Side-chain replacements in an antibody Fv against a bacterial four-helix bundle protein

The target is a bacterial four-helix bundle protein: MDFRDLDVWNLSMDLVEDVYKVTKALPKSEMFGLIDQMRRASISIPSNIAEGNGRQHSREYINFLYIALGSLLELITQTELARRLDYISSEQSLLITEKCTTINKMLRALIRAIKKDRVR

The starting Fv, numbered sequentially along each of VH and VL: VH: QVQLVQSGAEVKKPGSSVKVSCKASGGISSINSISWVRQAPGQGLEWMGGIIPLFDETNYAQKFQGRVTITADESSAYMELSSLRSEDTAVYYCATVDSRIASSAFFYWGQGTLVTVSS VL: DIQMTQSPSTLSASVGDRVTITCRASQNVYGYLAWYQQKPGKAPNLLIYKASTLHTGVPSRFSGSGSGTEFTLTISSLQPDDLATYYCQQILKNLTFGQGTKVEVK

Modelled complex:
């Protein structure tokens, strides 16, 4: 199954685009701080979904999905921080965090499905 | 694993400029950003600035604004420091993040380049 | 800029001692803090990122804790190989380092 067919991967790619747009508004002093960390956290999500999908063993797949989940949770935290620092509006924060919430549910559901199919 | 290799030591006169290079083992496209950090003899670490090569975007520490220029090409990043003074005698390091980890910590460091500024 | 202040500047301890180094930020840096070890004549090595996450290959005797403005690096049982200068760094914005803590082994 090609990872490009996964809804969670496609939504994660949309999330990356949203994060790049939103982080353009952050001040230049954040270039190697919060901007960099948010963008790399966002990229890590679809990257790890794709990497895991390409692995031979389901245990490896699950491990990469947990890495993606960790990056997702980090991005949620960083987005709230950006909102608290008045770098982004509540609307911009909600755009990102609603998508993150959906992806979180999808990742956890995918992990559960893979665990159920483990017979070996 | 990223390997960063810097150019050799330099001796410079006050008022001149120095340009230090930092070559990345997989090319610059394999890394998100490169930062420059210096350390004067017996002193602490001091971030000077950095570049995101894909976007040719730079930011510099306020102390060095106007004297430092950071650039990159396909294989290497460069740090040029102008109007050198004796206080600029230091070891200059390039450093980068791990592209797979959502942290701005410096996972990989060059070996350092000693720049000596003397009359 | 966010200023980072380490204490102590120098400490001397015996092999096996528990060693604690403190780092204070002038502003809330939340958990965006890293710790580095630097041995004489060498580039720094990353020990800890995100305040408490141990970098791959770093001995488990190293640990980090704290959030906000106060952070601690702990060496649970000092070894001769831990002779080094230790630096904290805030990684929230315009990256700044503490002034360093030199650890000497008696």
């Amino acid at each position: 199954m090609d990872f490009r067919d996964l809804d969670v991967w496609n939504l994660s790619m949309d999330l990356v685009e949203d994060v790049y747009k939103v982080t353009k508004a952050l001040p230049k002093s954040e270039m190697f701080g919060l901007i960099d960390q948010m963008r790399r956290a966002s990229i890590s999500i679809p990257s790890n979904i794709a990497e895991g999908n390409g692995r031979q063993h389901s245990r490896e797949y699950i491990n990469f999905l947990y890495i993606a989940l960790g990056s997702l949770l980090e991005l949620i935290t960083q987005t709230e921080l950006a909102r608290r620092l008045d770098y982004i509006s509540s609307e911009q924060s909600l755009l990102i965090t609603e998508k993150c919430t959906t992806i979180n549910k999808m990742l956890r559901a995918l992990i559960r499905a893979i665990k159920k199919d483990r017979v070996r | 694993q990223v390997q960063l290799v810097q150019s050799g030591a330099e001796v410079k006169k006050p008022g001149s400029s120095v340009k230090v290079s930092c070559k990345a083992s997989g090319g610059i496209s394999s890394i998100n950003s490169i930062s420059w950090v210096r350390q004067a003899p017996g002193q602490g670490l001091e971030w000077m600035g950095g570049i995101i090569p894909l976007f040719d975007e730079t930011n510099y520490a306020q102390k060095f604004q106007g004297r430092v220029t950071i650039t990159a090409d396909e294989s290497s990043a460069y740090m040029e420091l102008s109007s050198l003074r004796s206080e600029d005698t230091a070891v200059y390091y390039c450093a980068t993040v791990d592209s797979r980890i959502a942290s701005s910590a410096f996972f990989y460091w060059g070996q350092g380049t000693l720049v000596t500024v003397s009359s | 800029d966010i200023q980072m202040t380490q204490s102590p500047s120098t400490l001397s301890a015996s092999v096996g001692d528990r060693v604690t180094i403190t780092c204070r930020a002038s502003q809330n840096v939340y958990g965006y803090l890293a710790w580095y070890q630097q041995k004489p004549g060498k580039a720094p090595n990353l020990l800890i990122y995100k305040a408490s996450t141990l970098h791959t290959g770093v001995p488990s005797r190293f640990s980090g804790s704290g959030s906000g403005t106060e952070f601690t690096l702990t060496i649970s049982s000092l070894q001769p190989d831990d002779l080094a200068t230790y630096y904290c760094q805030q990684i929230l914005k315009n990256l700044t380092f503490g002034q360093g803590t030199k650890v000497e082994v008696k």

Every structure and every statement about binding here comes from computation, not experiment.

The first step makes VH S35A and VH I52L in the starting Fv, which serves as the template. VH Ser35 grazes the target's Phe32, and VH Ile52 rests against its Met31 and Phe32. Predicted affinity for the variant goes down sharply. No reliable complex is modelled. The fit around Phe32 may be exacting, though the two replacements cannot be judged separately.

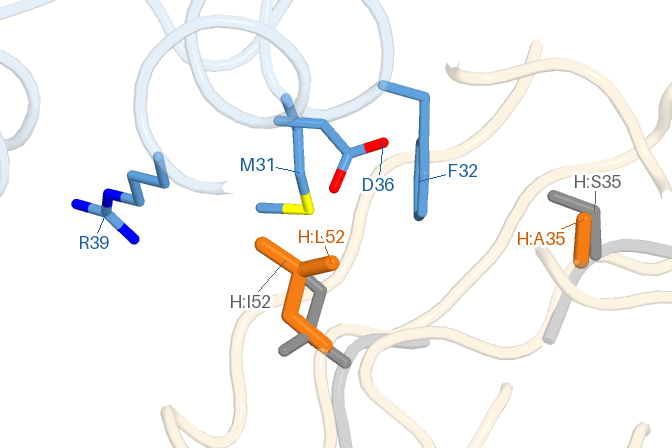
VH I52L and S35A near Met31 and Phe32, with old side chains gray, new ones orange and target residues blue. The close-ups each come from a single predicted structure, whose polar contacts are dashed; only those that persist from model to model count as bonds in the text.

The next step is VL Y30Q, at a CDR-L1 tyrosine that lies against the target's Leu81. The sequence containing it is predicted to bind much more loosely. Its placement becomes uncertain, probably because the polar glutamine cannot cover a leucine as an aromatic ring does.

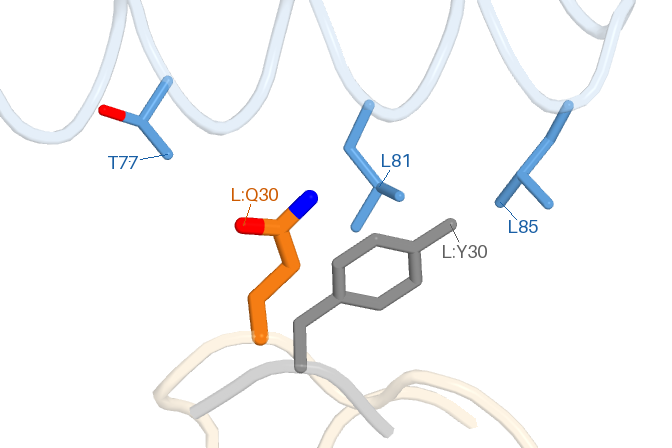
VL Y30Q beside target Thr77, Leu81 and Leu85.

VH T58I replaces a threonine whose backbone forms a hydrogen bond with the target's Lys28. It pushes predicted binding far downward. No dependable pose emerges, and the contacts do not explain why, since isoleucine offers the same backbone groups.

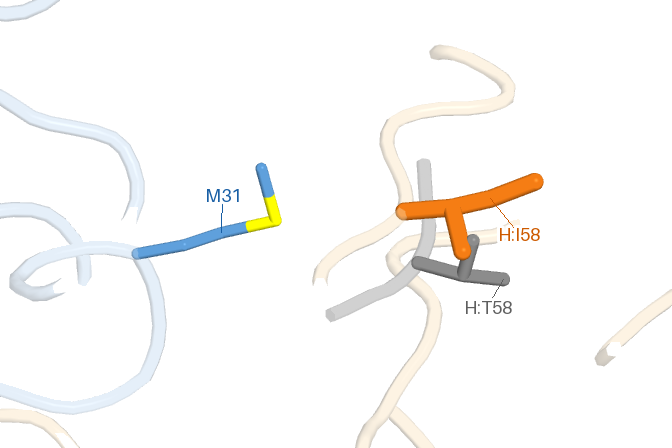
VH T58I near target Met31.

VH I101L and VL L92S come together. VH Ile101 bonds through its backbone to the target's Arg40, and VL Leu92 to the backbone of its Leu34. With both replacements, the modelled binder appears to bind far less tightly. Its position is unresolved. Serine removes nonpolar surface and leucine changes the branching in CDR-H3; either could be responsible.

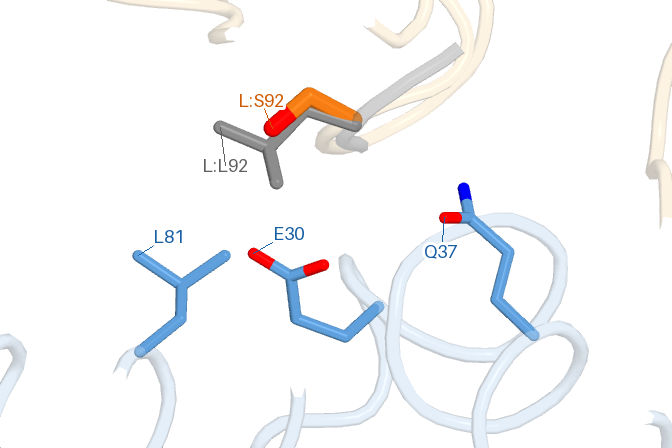
VL L92S with target Glu30, Gln37 and Leu81.

VH S33L changes a serine in contact with the target's Phe32. Carrying it, the binder is predicted to bind worse than the template. The model cannot place it with confidence. Leucine ordinarily suits an aromatic neighbor, so the likely difficulty is lack of room.

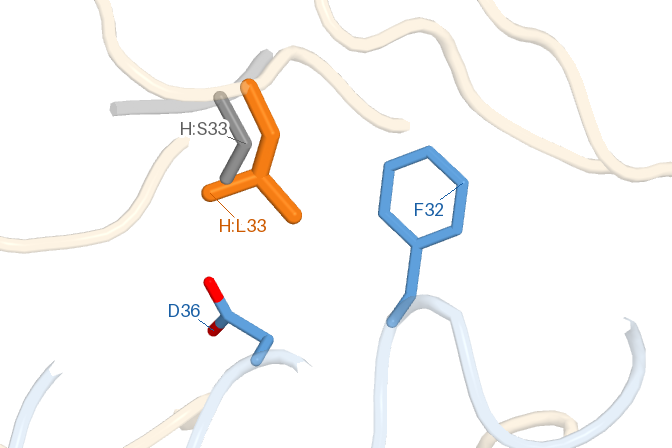
VH S33L beside target Phe32 and Asp36.

The following step pairs VH I51Q with VL Y32V. VH Ile51 only brushes the target's Phe32, whereas VL Tyr32 lies against its Gln37 and Leu81. Predicted affinity falls steeply. No trustworthy arrangement is found. Valine probably lacks the reach of tyrosine, but the polar replacement in VH may also contribute.

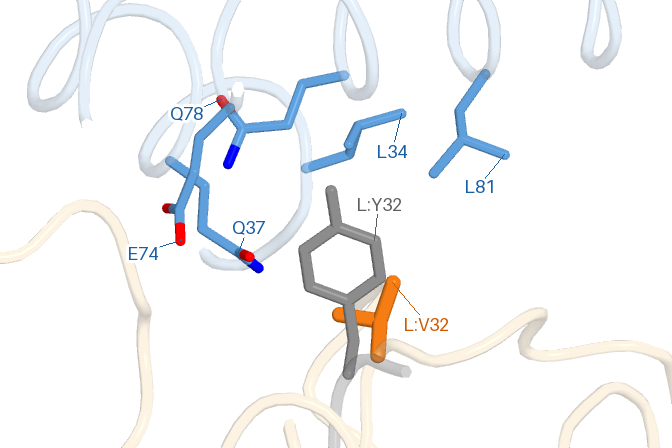
VL Y32V among target Leu34, Gln37 and Leu81.

VH A102P alters a CDR-H3 alanine that sits against the target's Arg40 and Ala41. The sequence containing it is predicted to bind more tightly and becomes the template. Proline keeps the Ala41 contact, and the backbone of VH Ser104 gains a hydrogen bond to the target's Gln37. The ring restricts backbone rotation and may hold the loop in a shape suited to this helix.

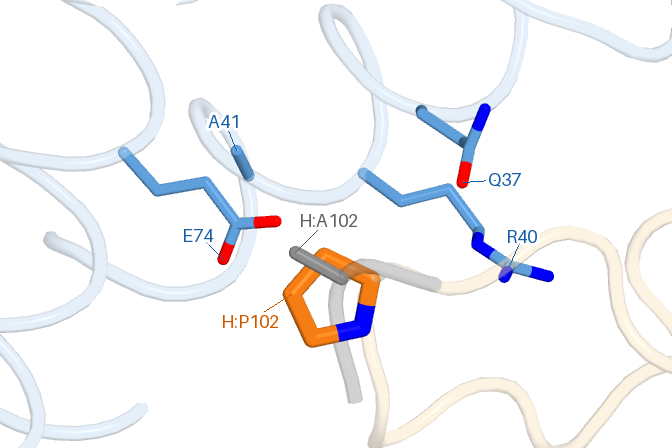
VH A102P near target Gln37, Arg40 and Ala41.

VL L92F returns to the leucine that bonds, backbone to backbone, with the target's Leu34. This pushes predicted binding upward, and the replacement joins VH A102P in the template. The hydrogen bond is no longer seen, but phenylalanine presses against the target's Leu34 and Leu85. Covering these nonpolar side chains plausibly more than compensates.

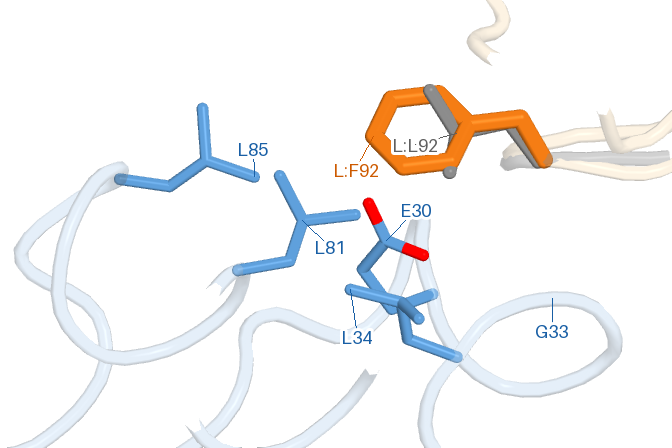
VL L92F beside target Leu34, Leu81 and Leu85.

Next come VH P102D and VL K93G. In the template, VH Pro102 touches the target's Arg40 and Ala41, and VL Lys93 its Glu30. With the pair, the binder appears much weaker in the prediction. It has no well-defined pose. Aspartate could in principle pair with Arg40, but both replacements give the backbone more freedom and remove packing surface, which may matter more.

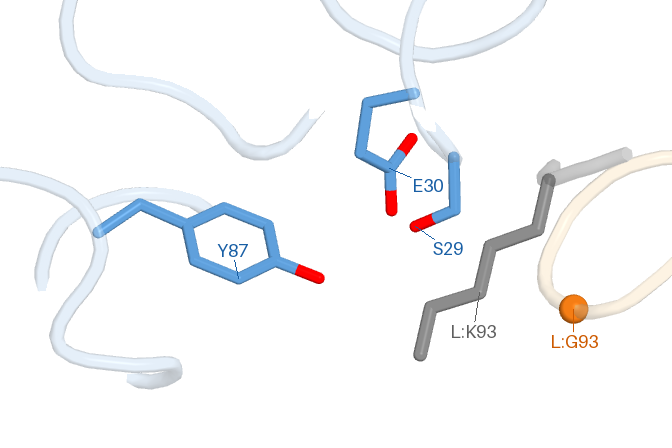
VL K93G overlaid on the template's pose, with target Ser29, Glu30 and Tyr87.

VL I91Y and VL N94D both fall in CDR-L3. The backbone of VL Ile91 bonds to the target's Gln37, while VL Asn94 touches its Ser29 and shares a backbone hydrogen bond with it. Carrying both, the binder is expected to bind worse than the template. Aspartate preserves the Ser29 contacts, but tyrosine merely skims the target's Phe32, Gly33 and Gln37. The backbone bonds to Gln37 from both VL position 91 and VH Ser104 disappear, a likely source of the decline.

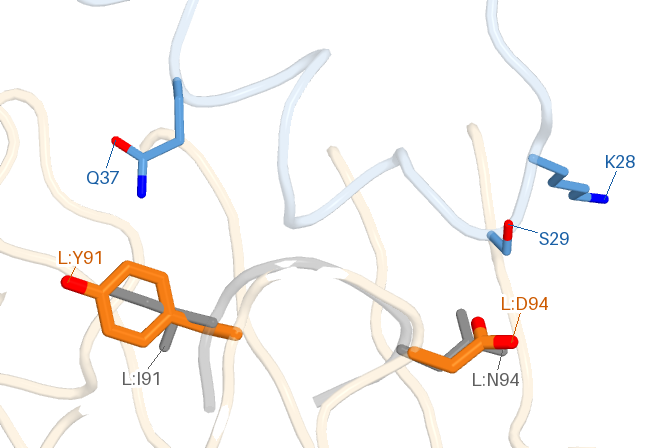
VL I91Y and N94D with target Lys28, Ser29 and Gln37.

VH T58A is combined with VH S104T. VH Thr58 supplies the backbone bond to the target's Lys28, and VH Ser104 bonds to its Asp36, Gln37 and Phe32 backbone. Predicted affinity drops a long way. Alanine retains the Lys28 bond. Threonine bonds to Gln37 but loses the other two bonds, and VH Asn32 and Pro102 lose contact with the target's Arg40. The extra methyl group may displace CDR-H3, although the pairing leaves this unproven.

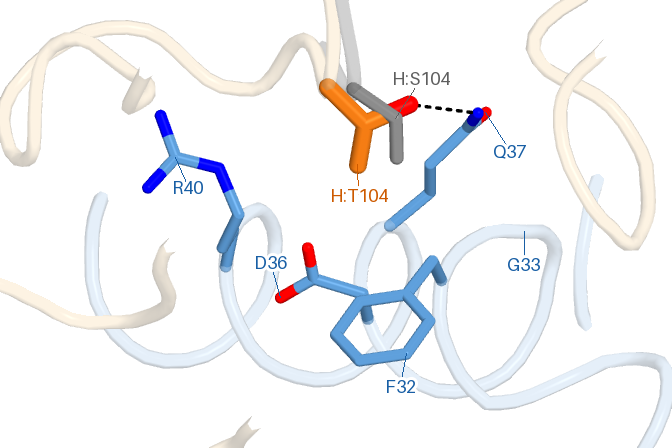
VH S104T among target Phe32, Asp36, Gln37 and Arg40.

VL I91R, made alone, replaces the isoleucine whose backbone bonds to the target's Gln37. The sequence containing it is predicted to bind far more loosely. No credible pose is obtained. The surrounding loops, as they stand in this template, may not accommodate a long, charged side chain.

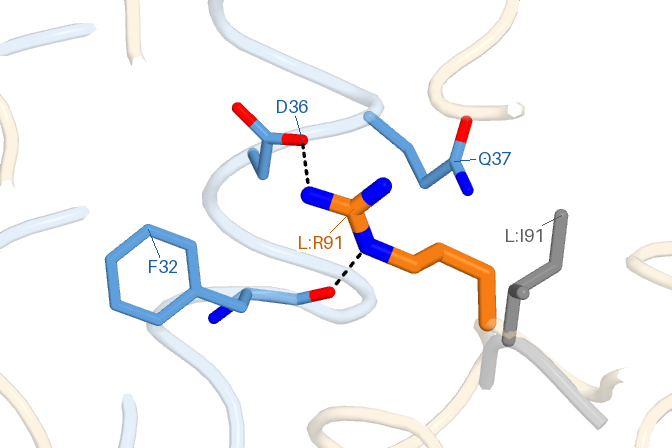
VL I91R near target Phe32, Asp36 and Gln37.

The next step makes VL I91R together with VH S103G, at a serine whose backbone bonds to the target's Arg40. The combination pushes predicted binding upward, and both replacements enter the template. VH Gly103 bonds through its backbone to the target's Gln37. VH Ser104 gives up Phe32 and Asp36 to bond with Arg40 through both backbone and side chain, and VH Pro102 reaches the target's Ser44. VL Arg91 lies close to Arg40, a like charge that would normally be unfavorable.

Glycine is all that separates this variant from the preceding one, so its small size or backbone freedom probably lets CDR-H3 settle differently. Whether the arginine helps or is merely tolerated remains unknown, because S103G is never tried alone.

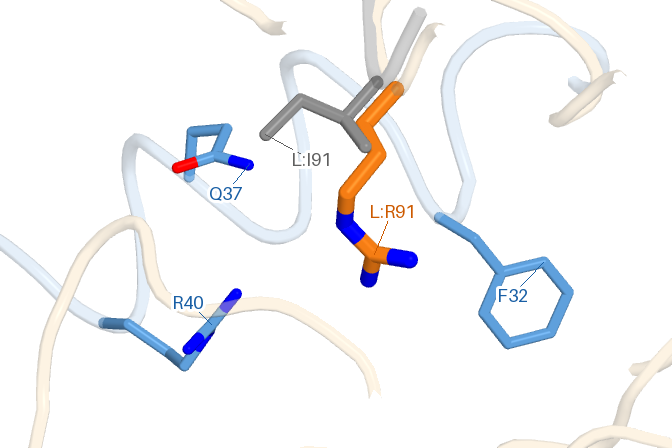
VL I91R with target Phe32, Gln37 and Arg40.

VL N94D is now made by itself, at the asparagine that meets the target's Ser29. With it, the modelled binder appears to bind about as tightly, and the template is unchanged. The Ser29 contacts persist and VL Lys93 gains contact with the target's Glu30. A backbone bond can evidently survive this exchange of similarly shaped side chains, which suggests that I91Y caused the earlier decline, albeit in a different template.

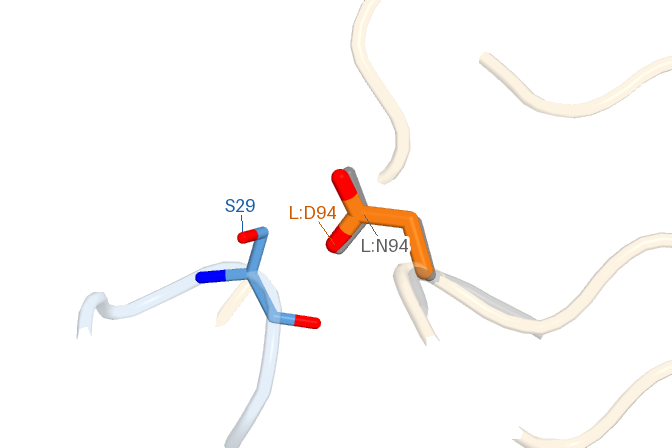
VL N94D beside target Ser29.

VH S33P and VH S99H replace serines that respectively contact the target's Phe32 and graze its Arg40. Carrying them, the binder is predicted to bind much worse than the template. Proline touches Phe32 and Asp36, and histidine remains marginal to Arg40. However, VH Asn32 loses a hydrogen bond to the target's Asp36, and VH Pro102 parts from Arg40. Proline may distort CDR-H1, though histidine could share the responsibility.

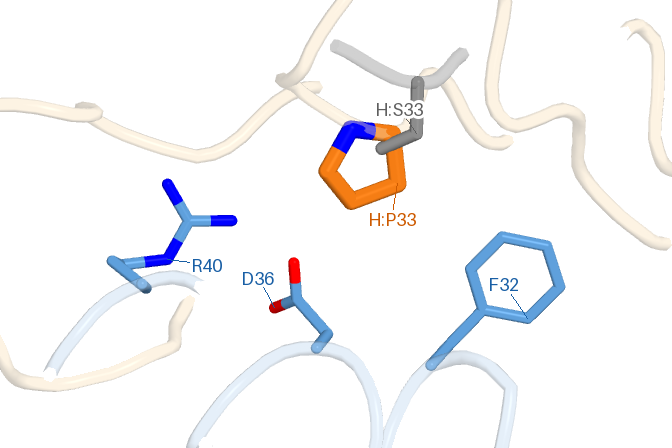
VH S33P near target Phe32, Asp36 and Arg40.

VH S104R replaces the serine that now bonds to the target's Arg40 through backbone and side chain. Predicted affinity goes down markedly. The complex cannot be modelled reliably. Arginine probably crowds a site that suits serine, while bringing more positive charge toward Arg40.

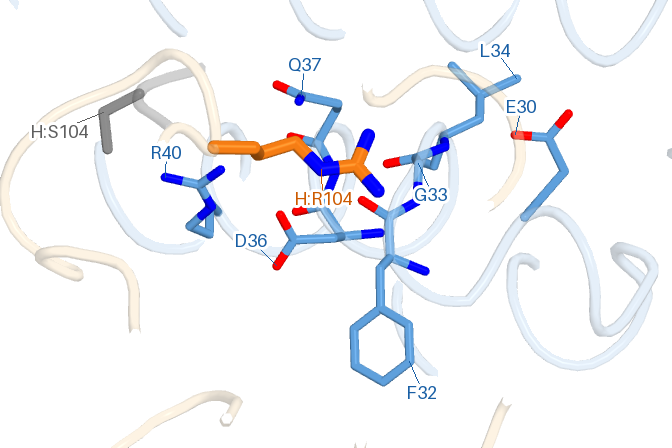
VH S104R overlaid on the template's pose, with target Asp36, Gln37 and Arg40.

VH P102G and VH S104D change the proline resting on the target's Arg40, Ala41 and Ser44 and the serine bonded to Arg40. The sequence containing both is predicted to bind much more loosely. Glycine scarcely reaches Arg40, and aspartate ends up near the like charge of the target's Glu74. The backbone bonds from VH Ile101 to Arg40 and VH Gly103 to Gln37 vanish. A slacker loop and charge repulsion are both plausible causes.

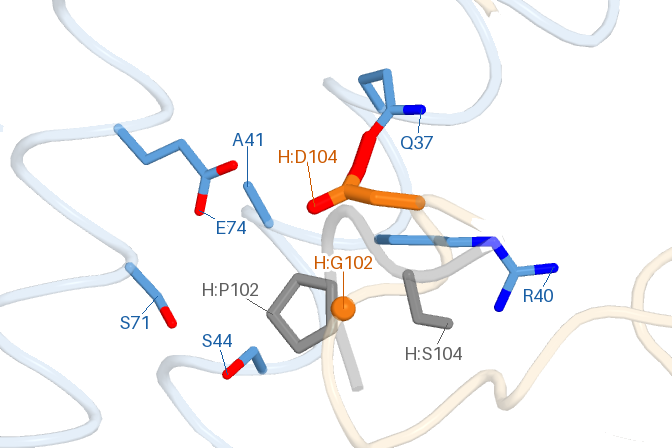
VH P102G and S104D with target Arg40, Ala41, Ser44 and Glu74.

The best design carries VH A102P and S103G with VL I91R and L92F. It has a confidently modelled interface and is predicted to bind far better than the starting Fv.

Its sequence is: VH: QVQLVQSGAEVKKPGSSVKVSCKASGGISSINSISWVRQAPGQGLEWMGGIIPLFDETNYAQKFQGRVTITADESSAYMELSSLRSEDTAVYYCATVDSRIPGSAFFYWGQGTLVTVSS VL: DIQMTQSPSTLSASVGDRVTITCRASQNVYGYLAWYQQKPGKAPNLLIYKASTLHTGVPSRFSGSGSGTEFTLTISSLQPDDLATYYCQQRFKNLTFGQGTKVEVK

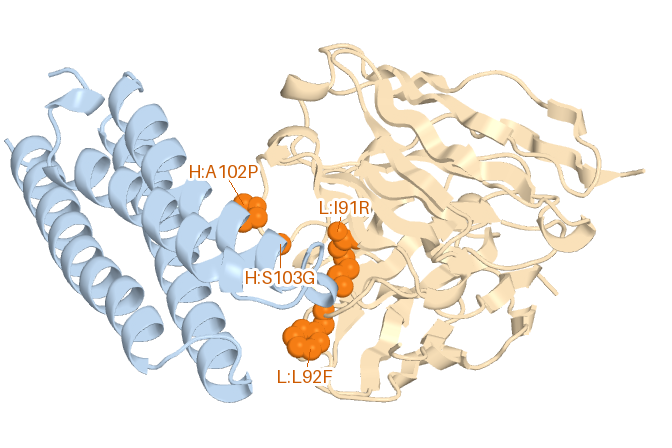
The final complex, with the target pale blue, the binder pale orange and the side chains that differ from the start as orange spheres.

The predictions favor a compact CDR-H3 that offers hydrogen bonds to the target's Gln37 and Arg40, with proline at VH 102, glycine at VH 103 and serine at VH 104. Every variant with a larger or charged residue at VH 104 fares much worse, and arginine at VL 91 is favored only alongside VH Gly103.

Around the target's Met31 and Phe32, they favor retaining the small VH Ser33 and the nonpolar VH Ile52, in a site also lined by VH Trp47 and VL Leu95. The target's leucine patch appears to suit aromatic rings, with VL Tyr30 on Leu81 and VL Phe92 on Leu85. Backbone bonds from VH Thr58 to Lys28 and VL Asn94 to Ser29 secure one edge; the former position disfavors isoleucine, while the latter accepts aspartate. The changes to avoid, on these predictions, are added bulk at the small serines, loss of aromatic cover over the leucines, and replacements that pull CDR-H3 away from Gln37 and Arg40.